# A minibinder against peptidyl-prolyl cis-trans isomerase

Target, peptidyl-prolyl cis-trans isomerase: MYRATITMDAGTIVMDLDPRLAPNTVNNFVGLARQGYYDGLTFHRVVPNFVIQGGCPQGTGTGGPGYKFRDEPVVAEYTLGAVAMANAGPHTNGSQFFITVGKTPHLNFKHTIFGEVKDPASQAVVDAIATTPTGPQDRPLDDVVLESITVEGD

Starting binder: SKEEKREEIFQGLLLSLIVAADMFKSKEDVINYIYELIPEEELKYYGISPDEVYEEYEKIQNRN

Predicted complex (target, then binder):
Amino acid sequence: MYRATITMDAGTIVMDLDPRLAPNTVNNFVGLARQGYYDGLTFHRVVPNFVIQGGCPQGTGTGGPGYKFRDEPVVAEYTLGAVAMANAGPHTNGSQFFITVGKTPHLNFKHTIFGEVKDPASQAVVDAIATTPTGPQDRPLDDVVLESITVEGD
Amino acid sequence: SKEEKREEIFQGLLLSLIVAADMFKSKEDVINYIYELIPEEELKYYGISPDEVYEEYEKIQNRN
């Protein structure tokens, strides 16, 4: 079990990552986070009542780490926001991830779910970011910058 | 219930479309992607119209 903390001006999101759910996906995310890959990236797409999405190195939704890897099917229920990989279809996971606003509807086998928001305080930060004003392509008018993602555990 | 499951599927489709939005160039791309996510027979069983999902997705994408 890993615990990841996203630090931003808007606040802190603490997430529990479960390698028993998605071992390769968790290892990829933790590895990128510990290398500082996510530092200075953004949540480039936010949608009220649905999602905050980030981790694109270009901030456009089209970028990634230069490789893609397979989905890891997970069937799980969540009471807080799910942490899952964004993709462009099957087996196209890279660096982009999203966090849902509240309980996750029917994500299994469509996205690799690899974690959950830890507590209501973190969920409140997710929900607040999801409602920030946006322009075209759901892009926040003021960037929501991931200052760092730190990871505890092994 | 069937009605609760229908709503879960509908909202899940919307979320998947939102997350994949940068890959779509047309309505046809969105409709094709919906069928990749859920078989047509399952959509029919739950009474989910791909056109209705697309229209809701478009409302979300054009909300600003």

Every structure and binding outcome here was predicted by computation, and none was measured.

## The first helix and the C-terminal tail

The first mutant changed G to D at position 12 and L to K at position 14 of the binder. It would seem from the prediction that the pair left affinity far lower. In the starting design, G12 had only grazed the target's P105 and H106, while L14 lay against the target's F50. The mutant could not be placed reliably on the target. Charged groups beside those rings may have been costly, but the changes could not be judged separately, and both were dropped.

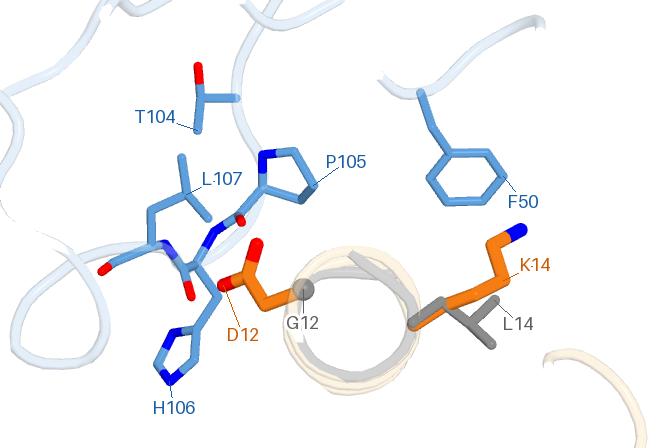
G to D at 12 and L to K at 14, laid onto the earlier pose near target F50, P105 and H106, with old side chains gray, new ones orange and target residues blue. The close-ups each come from a single predicted structure, whose polar contacts are dashed; a bond that most other predictions lack is treated as absent in the text.

Once V to S at position 19 and D to R at position 22 were in the sequence, predicted affinity was far lower than that of the best design so far, still the starting one. V19 had nestled against the target's A86, F98 and H111, with a backbone hydrogen bond to Q53, and D22 had formed a salt bridge with the target's R45. No trustworthy complex emerged. Serine offers little to a nonpolar pocket and arginine could repel R45, so either change might have been responsible.

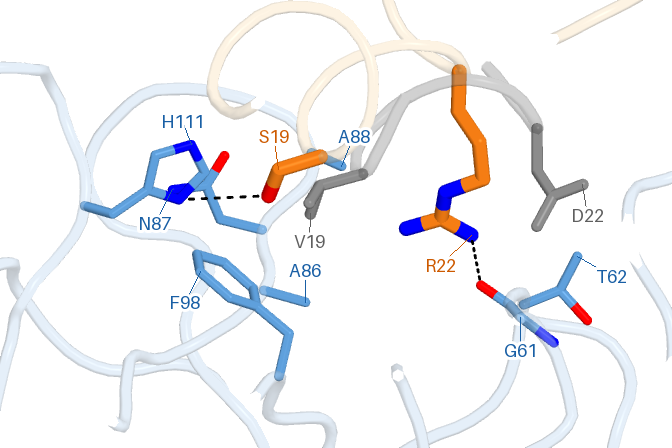
V to S at 19 and D to R at 22, with target A86, N87, F98 and H111.

Next came I to Q at position 18 with A to E at position 20, and modelled binding deteriorated sharply. I18 had covered the target's V47 and F50, whereas A20 merely brushed its N87. The mutant's placement was too uncertain to read contacts from. A polar amide seemed a poor substitute on that greasy patch, though the new glutamate could also have contributed.

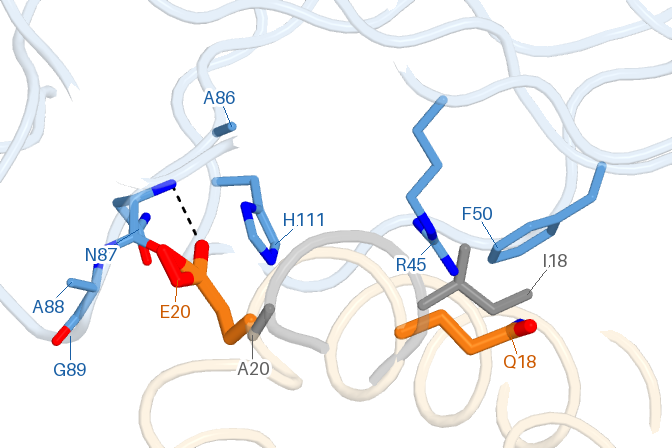
I to Q at 18 and A to E at 20, with target R45, F50 and N87.

Swapping in L to A at position 17 and N to R at position 64 left a binder predicted to be weaker. Position 17 had no lasting contact with the target in either form. N64, however, had hydrogen-bonded to the target's T134 and to the backbone of T134 and G135, and the arginine only skimmed those residues and P136. Binder L15 also lost touch with target V51, D22 lost its salt bridge to R45, and Q61 lost its hydrogen bond to D138. The starting design was kept.

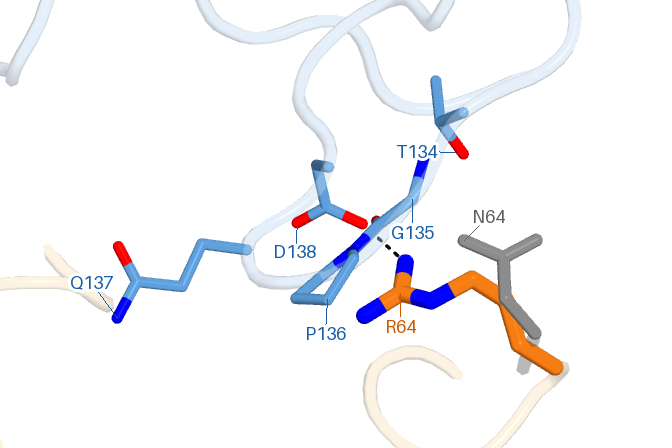
N to R at 64, with target T134, G135, P136 and D138.

As a variant of the best design so far, the mutant with L to A at position 14 and A to G at position 21 was computed to bind far more weakly. L14 had rested on the target's F50, and A21 had been at the fringe of its R45. The model found no dependable binding arrangement. Alanine would cover less of F50, and glycine tends to loosen a helix, so both changes were plausible causes.

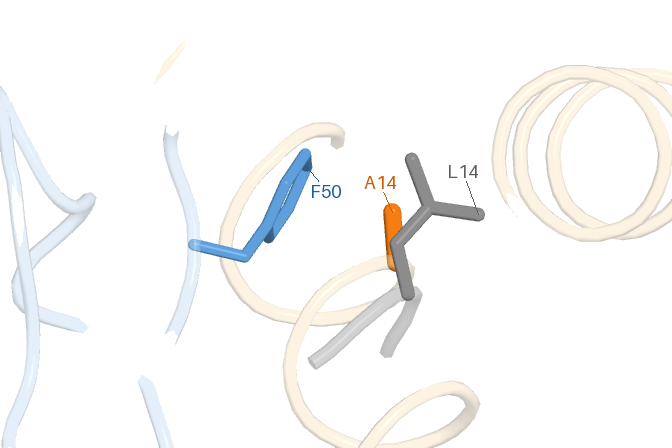
L to A at 14, with target F50.

Tried alone, N to R at position 64 appeared to leave predicted affinity lower. The asparagine's hydrogen bonds to the target's T134 and G135 gave way to a glancing contact with P136, and binder Q61 again let go of target D138. This change was therefore enough to do harm without the alanine at 17. A short amide probably suited the nearby backbone groups better than a long, flexible cation.

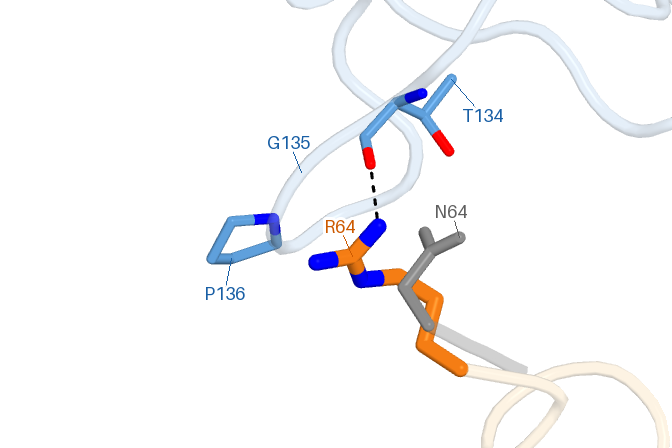
N to R at 64, with target T134, G135 and P136.

## Around target F50 and the loop from P105 to H111

With G to F at position 12 and I to L at position 60 in the sequence, computed affinity fell steeply. Leucine at 60 met the target's F50 as isoleucine had, and the new phenylalanine reached the target's L107, N108 and F109. But the binder shifted, separating its L15 from target V51 and breaking the hydrogen bonds from S16 to H111 and from the V19 backbone to Q53. The ring may have pushed the helix out of its seat, although it was not tested alone.

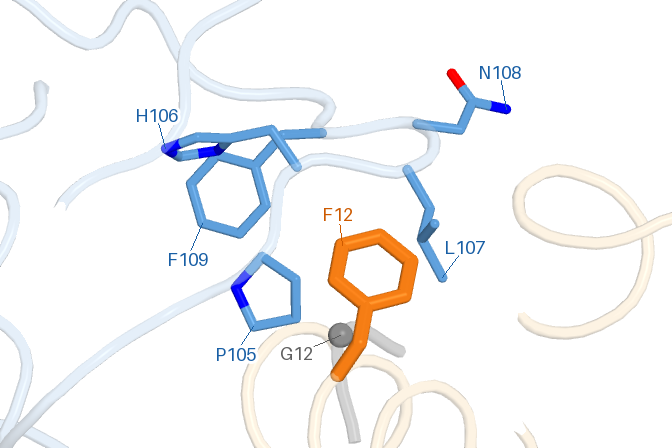
G to F at 12, with target L107, N108 and F109.

For L to I at position 15 together with S to N at position 16, predicted binding improved. Position 15 moved from the target's V51 and L107 to its F50 and T100, and position 16 traded a hydrogen bond with target H111 for contact with F109. Binder E8 gained a salt bridge to K103, while Q11 reached F50 and hydrogen-bonded to the N49 backbone. In exchange, V19 lost Q53 and A86, and D22 lost R45. The helix seemed to have settled differently along the site, and this mutant became the best design so far.

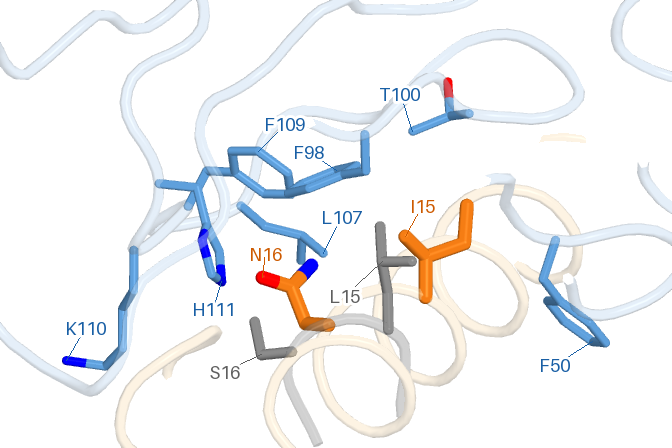
L to I at 15 and S to N at 16, with target F50, T100, F109 and H111.

Swapping L to F at position 14 of that design gave a binder expected to be far weaker. The leucine had still been lying against the target's F50, and with phenylalanine there was no credible docked structure. Because this was a single change, it showed that being hydrophobic was not enough at 14. The larger, rigid ring presumably fitted the space poorly.

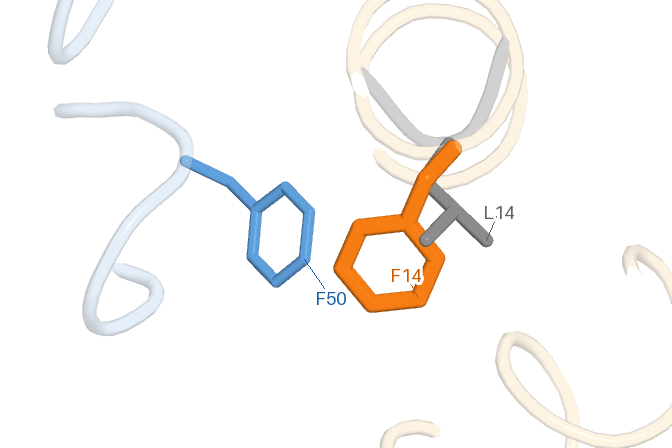
L to F at 14, laid onto the earlier pose beside target F50.

As a variant of the best design so far, I to L at position 15 was a stronger binder in the prediction. The restored leucine kept the contacts with the target's F50 and T100 and added P105, although binder Q11 gave up N49 and F50. Leucine's shape, or its greater comfort in a helix, may have helped. The mutant was carried forward. It differed from the start only by S to N at 16, which identified that change as the useful half of the earlier pair.

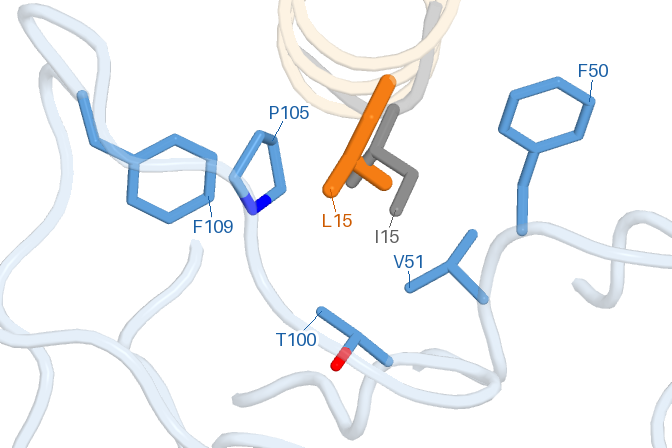
I to L at 15, with target F50, T100 and P105.

The change of I to P at position 18 would seem to have left modelled affinity far lower. I18 had lain across the target's V47 and F50 and, in this design, hydrogen-bonded through its backbone to R45. The proline mutant could not be positioned with any certainty. Proline lacks the amide hydrogen a helix needs and, like the earlier glutamine, probably could not reproduce isoleucine's nonpolar fit.

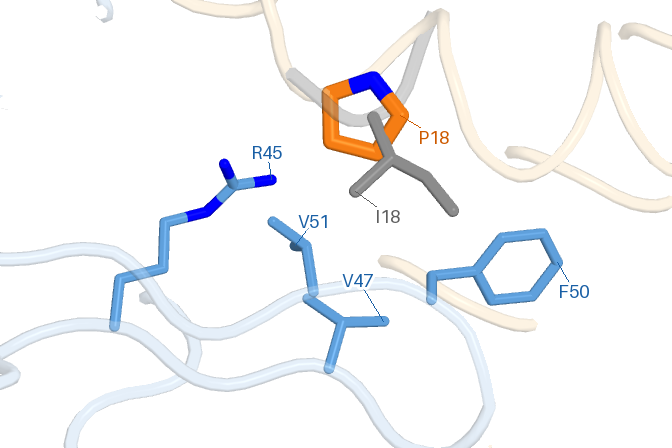
I to P at 18, laid onto the earlier pose with target R45, V47 and F50.

## The second helix and target K110

Once E to T at position 36 was in the sequence, predicted affinity was about the same. E36 had leaned on the target's K110 and formed a salt bridge with it, whereas threonine showed only a backbone hydrogen bond to the target's N108. The salt bridge thus appeared dispensable, as charge pairs exposed to water often are. With no gain, the glutamate stayed.

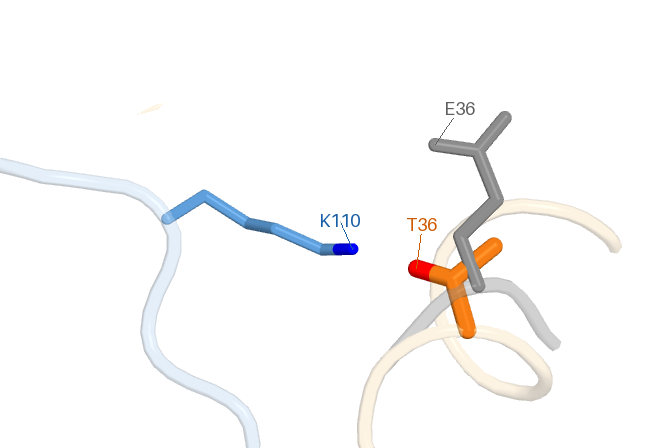
E to T at 36, with target K110.

The next mutant combined G to L at position 12 with L to R at position 37, and computed binding deteriorated greatly. Leucine at 12 made only faint contact with the target's P105 and H106, much as glycine had with P105 and L107. Arginine at 37 still lay against the target's K110, but brought a positive charge close to the lysine's own, and binder Y33 lost its contact there. Repulsion was a reasonable suspect, though added bulk at 12 could not be excluded.

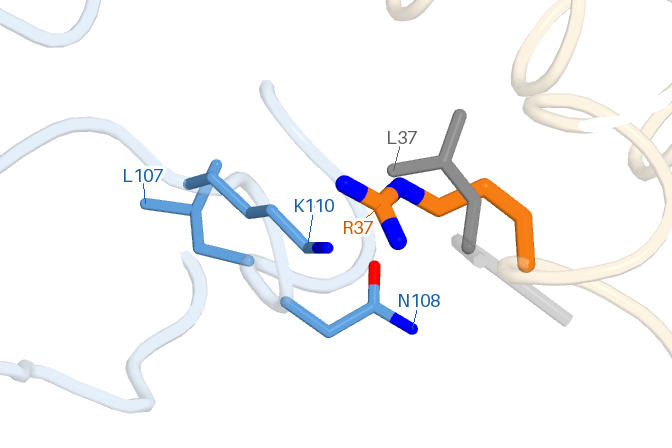
L to R at 37, with target L107, N108 and K110.

## The first helix and its neighbors on the target

Swapping in D to N at position 22 and M to R at position 23 produced a binder predicted to be stronger. D22 no longer had a stable partner in the best design so far, and the asparagine hydrogen-bonded to the backbone of the target's N87. Arginine kept methionine's contact with target A88 and extended it to G89. An amide can donate a hydrogen bond where a carboxylate cannot, and arginine's long stem can lie along a loop, so either could have helped. Both changes were carried forward.

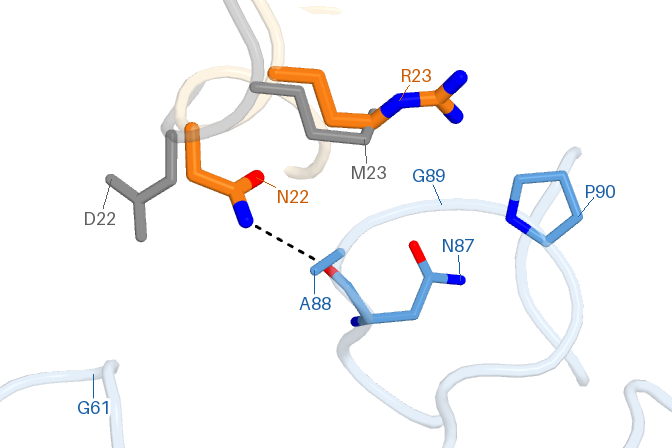
D to N at 22 and M to R at 23, with target N87, A88 and G89.

As a variant of this new best design, L to R at position 14 was modelled as a much weaker binder. Arginine still touched the target's F50, and the only contact lost was between binder E8 and target P105, so the contacts did not account for so large a drop. Taken with the lysine, alanine and phenylalanine mutants, the result suggested that position 14 depended on leucine's particular size and nonpolar shape.

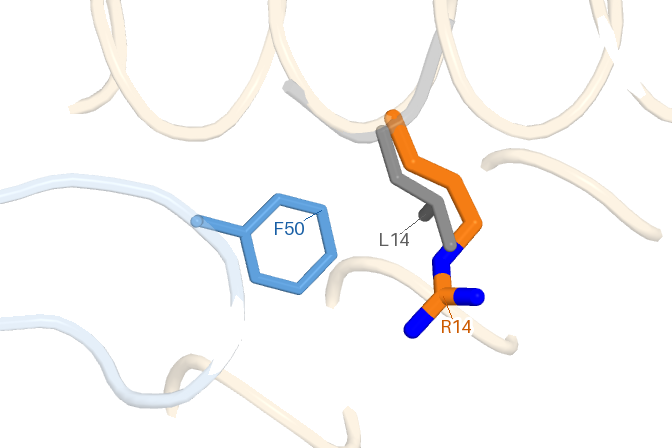
L to R at 14, with target F50.

It would seem that L to F at position 13 left predicted affinity far lower. L13 had sat against the target's L107, but the binder moved and the phenylalanine ended up by the target's N24 and F69. Binder E8 lost P105, N16 lost F109, and E36 lost its backbone hydrogen bond to N108. The ring was probably too large for the original arrangement, and its new contacts did not compensate.

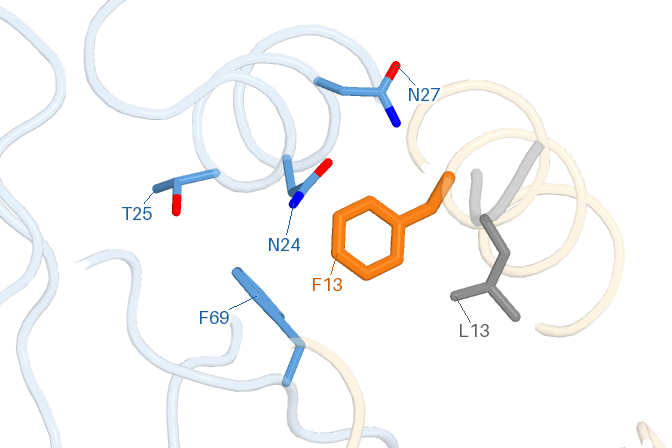
L to F at 13, with the old binder laid onto the new pose near target N24 and F69.

Once A to D at position 20 and Q to F at position 61 were in the sequence, expected affinity was far lower. A20 had been only marginally in contact with the target's H111, as had Q61 with its R45 and D138, and the mutant yielded no reliable complex. Such light contacts explained little. Both mutants with an acid at 20 fared badly, hinting at little tolerance for charge or bulk there, but each carried a second change.

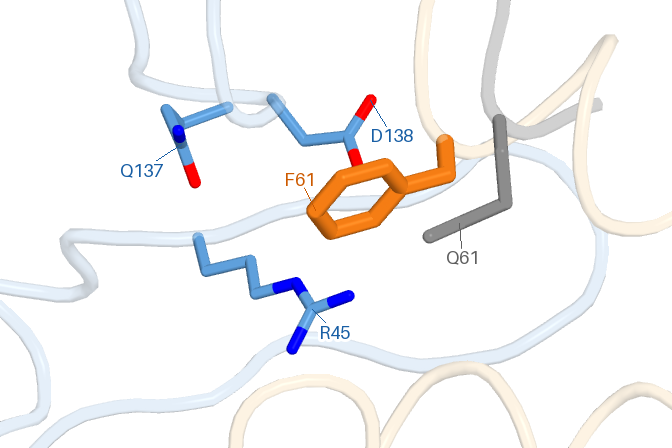
Q to F at 61, with target R45, Q137 and D138.

## What the target wants from a binder

The best design overall carried S to N at position 16, D to N at 22 and M to R at 23. It was predicted to bind far better than the start, with a confidently modelled interface.

Its sequence was: SKEEKREEIFQGLLLNLIVAANRFKSKEDVINYIYELIPEEELKYYGISPDEVYEEYEKIQNRN

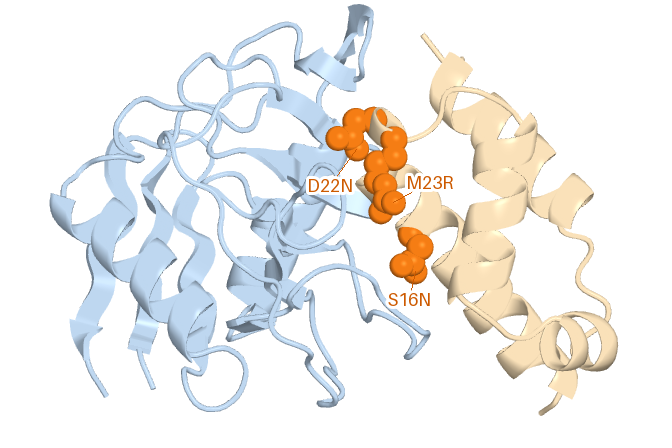
The whole final complex, with the target pale blue, the binder pale orange and the side chains that differ from the start as orange spheres.

The predictions favored a first helix with medium-sized aliphatic side chains at its center. Binder L14, L15 and I18, joined by I60 from the fourth helix, gathered around the target's F50. V19 met target V51, F98 and H111, and L13 met L107. Leucine was preferred to phenylalanine at 13 and 14, to arginine at 14 and to isoleucine at 15.

Around that core, the predictions favored asparagine at 16 beside target F109, and the pairing of N22 and R23 along target N87 to G89. Binder Y33, E36 and L37 lay against target K110, with threonine also tolerated at 36. In the tail, R63 formed a salt bridge with target D138, and the short amide of N64 suited T134 and G135 better than arginine did.

The clearest things to avoid were aromatic rings at 13 or 14, arginine at 14 or 64, and proline at 18. Evidence from paired changes alone also argued against replacing G12, polar side chains at 18 or 19, acids at 20, and a positive charge at 37 next to the target's K110.